# Mutating a minibinder against deoxyribose-phosphate aldolase

The target is a bacterial deoxyribose-phosphate aldolase.

Target sequence: MCGRFPWRNSSIDVKVYETVQAIKDGAQEIDMVINIGKAMQKDWAYLKEEIKALADACHERGASLKVIFETDYITEEASIVKLCQICTEVEADYVKTSTGFGFVKGDDGRFSYEGATDQVLKLMKASVGPNVKIKASGGIRSLKRLLEVKEIGCHRAGATATIDMLEEAMAQLAD

Starting binder sequence: EINALDFKFLSDGSIRLTIHFDYEYNDKEEIIEFAKKIKKEIPDDVSQEIKKMFYAIIIIVLGKDLSKDEIDIIKDIFGVN

All structures here are computed, and each effect on binding is estimated from the modelled interface rather than measured.

## The strand pairing and the adjoining loop

Step 1 introduces S14->T/I19->V/A56->Q, and predicted binding is essentially unchanged. On the binder's second strand, T14 rests against target A161 and T162, where serine only grazed the surface. V19 keeps isoleucine's packing against target L146 and its backbone hydrogen bond to A157. On the binder's second helix, Q56 trades target A169 and L173 for L143. New contacts with target I163 come with packing losses elsewhere, so the changes may cancel. The starting design stays.

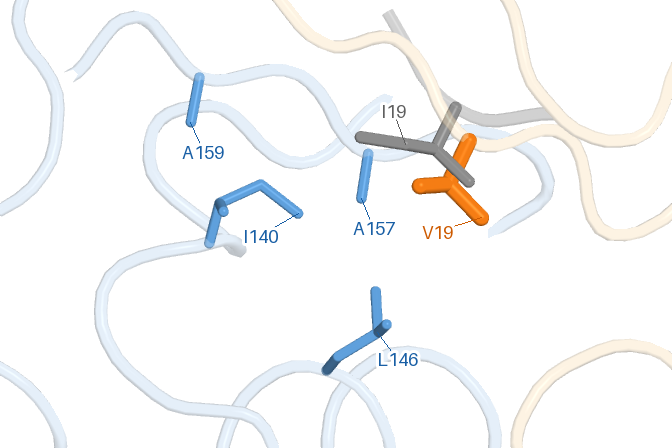
Binder I19->V beside target I140, L146, A157 and A159, with the old side chain gray, the new one orange and target residues blue. Here and below, any dashes link polar atoms that lie close in one sampled model; the text counts only contacts that most of the models share.

Step 2, H20->N, also leaves predicted affinity about where it was. Histidine, on the same binder strand, lies against target R156, whereas the smaller asparagine only brushes H155 and R156. The ring's packing seems to contribute little in this setting, and the mutation is not kept.

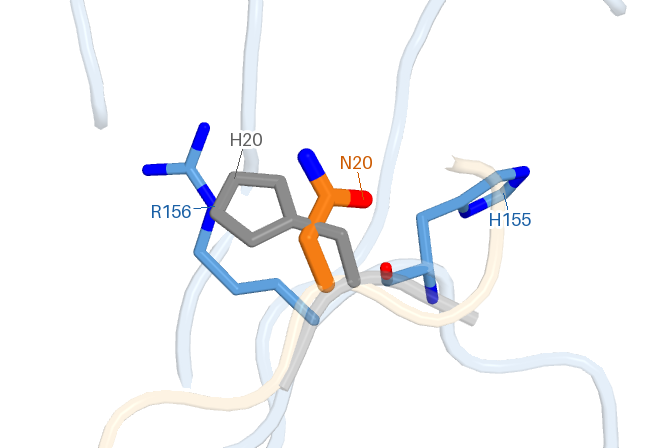
Binder H20->N with target H155 and R156.

With F21->R in step 3, predicted affinity falls sharply. F21 sits in the binder loop just past the strand, nestled among target L146, V149, K150 and C154 through A157, with a backbone hydrogen bond to H155. The arginine variant cannot be placed reliably on the target. A flexible, charged side chain is probably a poor substitute for a phenyl ring in this largely nonpolar pocket.

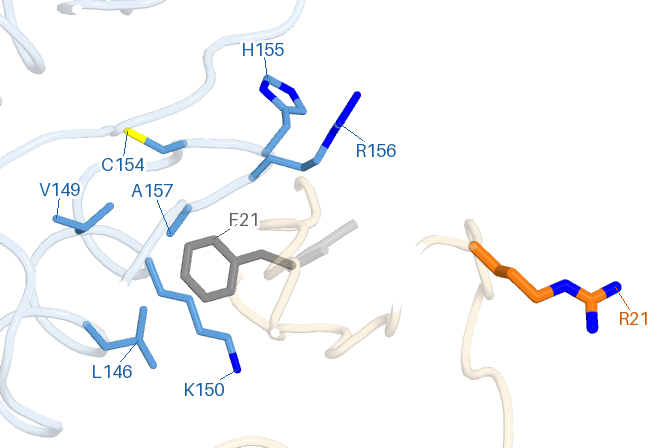
Binder F21->R, overlaid on the earlier design's pose, among target L146, V149, K150 and C154 through A157.

Step 4 combines I19->V/F21->Y, and predicted binding is much weaker. No dependable complex emerges, so the fate of the old contacts around target L146 and A157 is unknown. Since V19 is tolerated in step 1, suspicion falls on the tyrosine, whose hydroxyl may lack room or a partner in the pocket, though it is not tested alone. Both mutations are dropped.

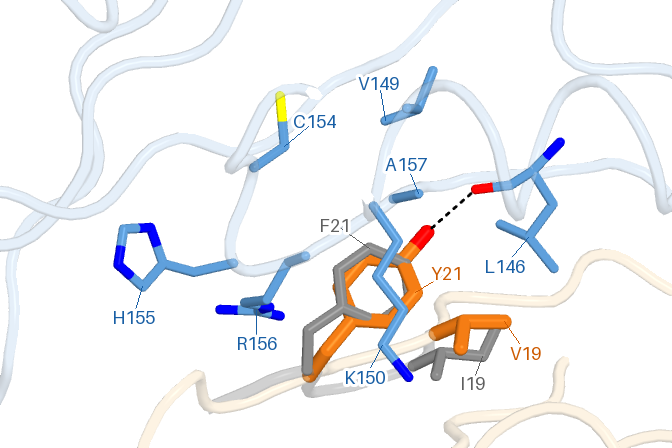
Binder I19->V/F21->Y with target L146, V149, K150 and C154 through A157.

## Side chains along the strand and helix

In step 5, R16->Q/M53->F has no appreciable predicted effect. Binder position 16 only skims target A159 with either side chain. On the helix, F53 meets the same target residues as methionine did: A161, M165 and L166. This nonpolar patch appears to accept either shape, and the starting design remains the best so far.

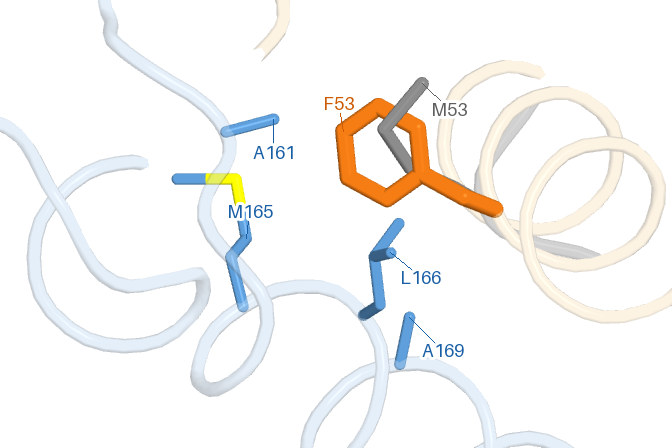
Binder M53->F facing target A161, M165, L166 and A169.

Step 6 makes the single mutation T18->D, and predicted affinity rises. Threonine on the binder strand simply leans on target R156, but aspartate forms salt bridges with both K135 and R156. Binder H20 also gains a hydrogen bond to target R156. Placing a carboxylate beside these positive side chains is the likely source of the gain. The D18 variant becomes the best design so far.

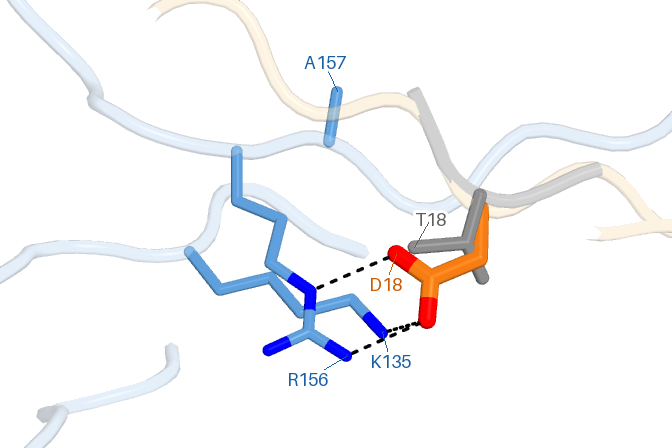
Binder T18->D next to target K135, R156 and A157.

For I15->V/L17->I/D18->S in step 7, the predicted effect is negative. Binder positions 15 and 17 retain their backbone hydrogen bonds to target A161 and A159, but I17 loses leucine's packing against those alanines. S18 reaches target K135 and R156 with hydrogen bonds in place of salt bridges. Losing the charge is a plausible cause, although the lost packing could contribute, and none of the three is kept.

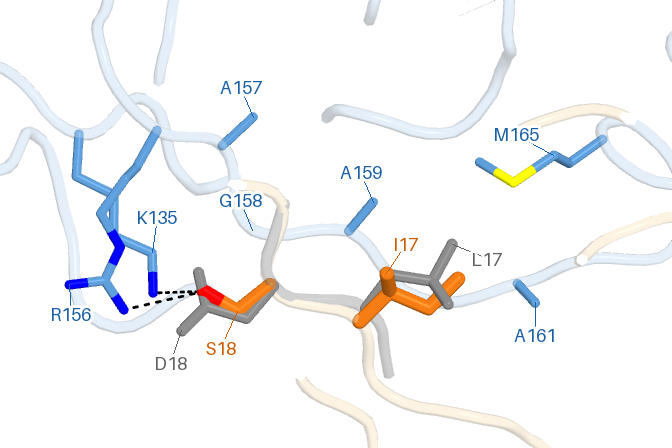
Binder L17->I/D18->S with target K135, R156 through A159, A161 and M165.

Step 8 tests A56->Q alone, and predicted binding holds level. Like alanine, this helix glutamine touches target A169 and L173, and it adds a hydrogen bond to the A169 backbone. That bond may only repay the cost of ordering and desolvating a long polar side chain. The best design so far keeps A56.

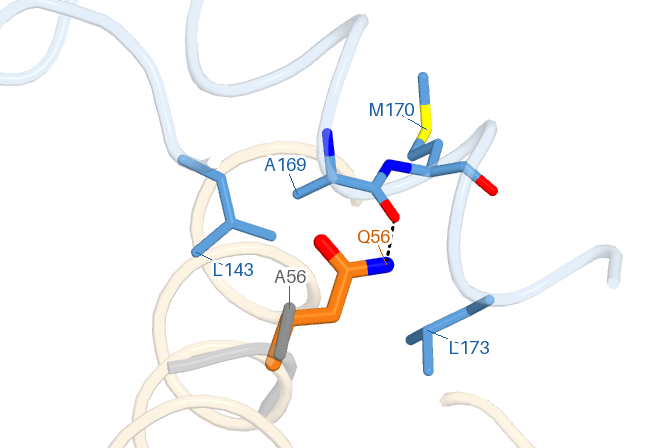
Binder A56->Q near target L143, A169, M170 and L173.

## The pocket beside the strand

Step 9 brings D18->P/F21->D, with a strongly negative predicted effect. The variant has no trustworthy placement, so any explanation rests on what is removed. Proline cannot form the salt bridges to target K135 and R156, and it fits strands poorly. Aspartate at binder position 21 would put a charge where the ring lay against target V149 and K150. Either could be damaging, and both are discarded.

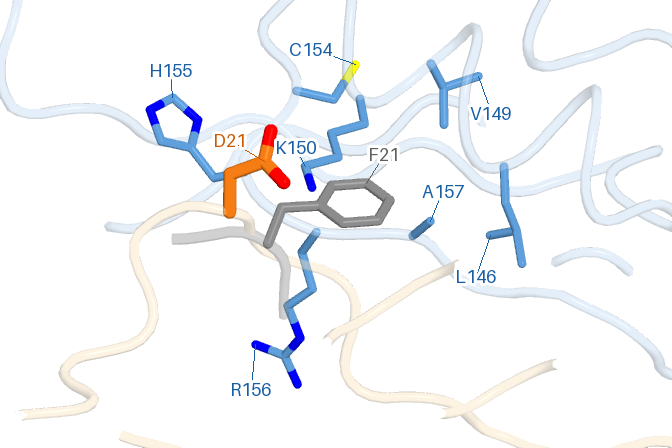
Binder F21->D, superimposed on the earlier design's pose, with target L146, V149, K150 and C154 through A157.

Predicted binding is again far weaker in step 10, with L17->E/D18->E/F21->T. The modelled complex is too uncertain to read contacts from. E17 puts a charge where leucine covered target A159 and A161, and T21 is probably too small to fill the phenylalanine's pocket. E18 preserves the negative charge, but its own effect cannot be separated from the others. The step 6 design stands.

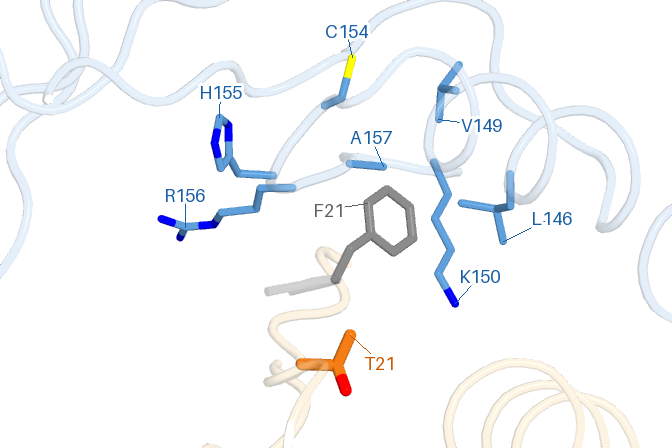
Binder F21->T, laid over the earlier design's pose, amid target L146, V149, K150 and C154 through A157.

## Where strand and helix face the target's helices

Step 11 pairs I19->Y/E49->W, and predicted affinity falls steeply. Y19 still contacts target L146 and pairs with the A157 backbone. On the binder helix, W49 meets target T162, I163 and L166, where glutamate lay along L166 and M170. The binder shifts, gaining helix contacts with target A169 and L173 while its L17 loses packing against target A159. One or both bulky rings may push it out of its better seating, and neither is retained.

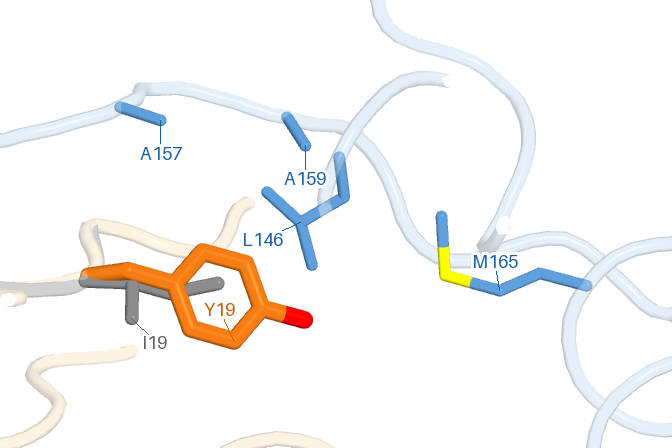
Binder I19->Y beside target L146, A157, A159 and M165.

In step 12, L17->F/E49->V makes little difference to predicted binding. F17 preserves the backbone hydrogen bond to target A159 but gives up leucine's packing against A159 and A161. V49 touches target L166 and M170 just as glutamate did. This suggests that neither the leucine's packing nor the glutamate's charge is essential, but the pair is not adopted.

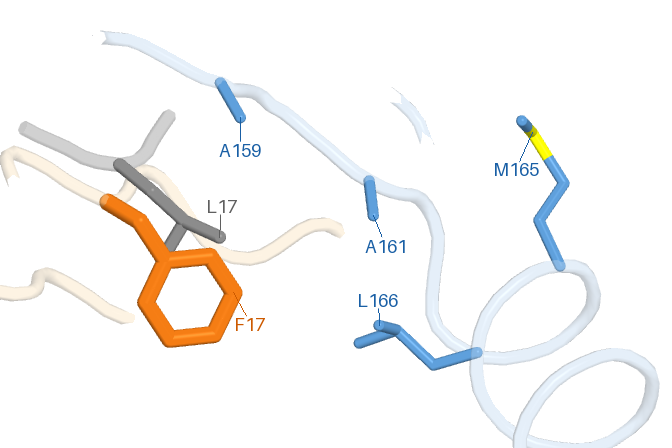
Binder L17->F with target A159, A161, M165 and L166.

Step 13 is A56->L, and the predicted effect is neutral. Leucine keeps alanine's contacts with target A169 and L173 and extends to L143. There is evidently room for a larger side chain on this turn of the binder helix, yet filling it brings no clear gain. Alanine stays in place.

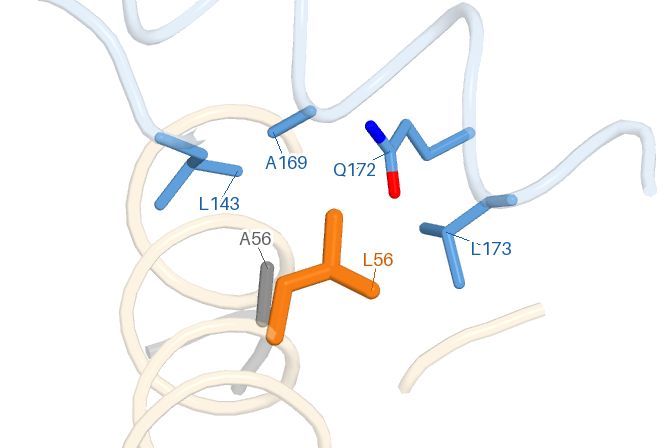
Binder A56->L among target L143, A169, Q172 and L173.

With I19->V/K52->T/A56->Q in step 14, predicted binding is stronger. V19 maintains the strand's contacts with target L146 and A157. T52 adds target A169 to the M170 and L173 contacts that lysine made. Q56 leaves target L173, lies against L143 and A169, and hydrogen bonds to the A169 backbone. Meanwhile, binder E49 loses its packing with target L166.

T52 is the new ingredient, as the other two appear in earlier neutral steps. Its shorter side chain might let the helix settle better alongside Q56, but no variant isolates it, so the gain belongs to the combination. All three join D18 in the best design so far.

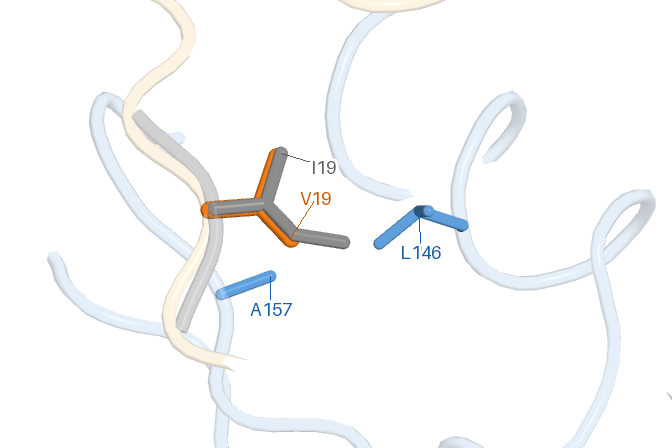
Binder I19->V against target L146 and A157.

Step 15 applies F21->D/T52->F to that design, and predicted affinity falls a long way. No convincing binding arrangement is found. Aspartate removes the ring from the pocket at target L146 and V149, while F52 adds bulk where threonine met target A169, M170 and L173. The earlier replacements of binder F21 make it the likelier cause, without clearing F52. Neither mutation goes forward.

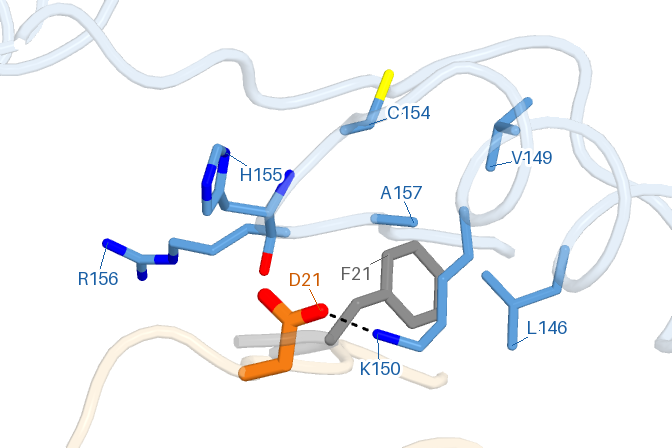
Binder F21->D with target L146, V149, K150 and C154 through A157.

Step 16 makes I50->V/V61->I on the binder helix, and the predicted effect is positive. Position 50 touches target L166 both before and after, and position 61 keeps its backbone hydrogen bond to target K150. These unchanged contacts do not explain the gain or show which mutation supplies it. Both are carried into the best design so far.

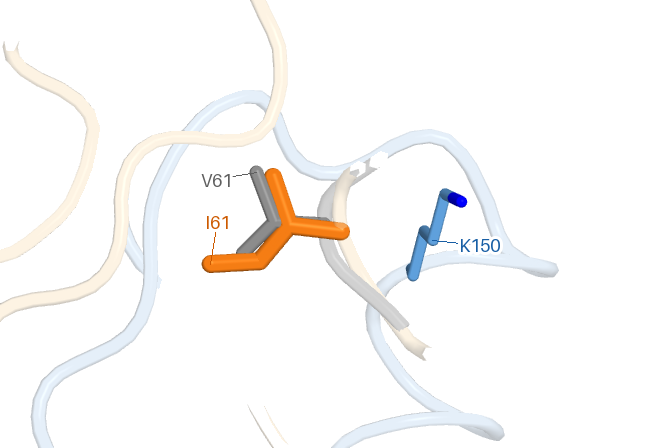
Binder V61->I beside target K150.

## The basic patch next to the strand

In step 17, D18->T restores the original residue, and predicted binding is weaker. The salt bridges to target K135 and R156 disappear, leaving threonine in only glancing contact with A157. Elsewhere, binder D22 and M53 gain contacts while binder F21 and I57 lose some. The reversal mirrors step 6 and supports charge pairing as the reason aspartate helps, so D18 is retained.

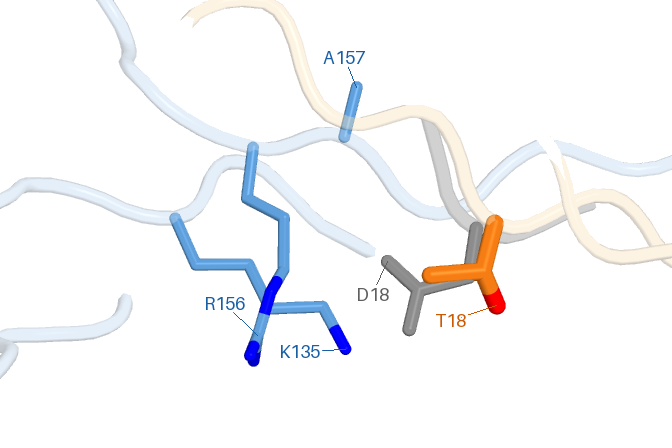
Binder D18->T with target K135, R156 and A157.

## The whole interface

The best design overall comes from step 16 and carries T18->D/I19->V/I50->V/K52->T/A56->Q/V61->I. Its predicted binding is far stronger than that of the starting design, and its interface is modelled with confidence.

Final binder sequence: EINALDFKFLSDGSIRLDVHFDYEYNDKEEIIEFAKKIKKEIPDDVSQEVKTMFYQIIIIILGKDLSKDEIDIIKDIFGVN

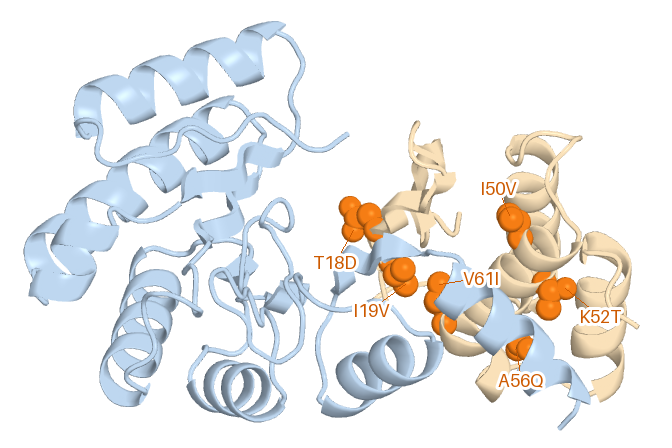
The whole final complex, with the target pale blue, the binder pale orange and side chains that differ from the start as orange spheres.

The predictions favor a binder strand that extends the target's sheet, with the backbones of binder positions 15, 17, 19 and 21 bonded to target A161, A159, A157 and H155. They favor aspartate at binder position 18, facing target K135 and R156, and a modest branched side chain, valine or isoleucine, at 19 against target L146. Phenylalanine is preferred at 21: every variant replacing it loses a reliable pose, although only arginine is tested alone. Binder D22 adds a salt bridge to target K133, but is never varied.

On the binder helix, the predictions favor a mostly nonpolar face over target L143, L146, L147 and the stretch from M165 to L173. T52 and Q56 help in combination with V19, and V50 and I61 help as a pair. Binder position 53 appears to accept methionine or phenylalanine, and enlarging 56 alone gains little. The changes to avoid are replacing binder F21, removing the negative charge at 18, and placing large aromatic rings at 19 and 49 together.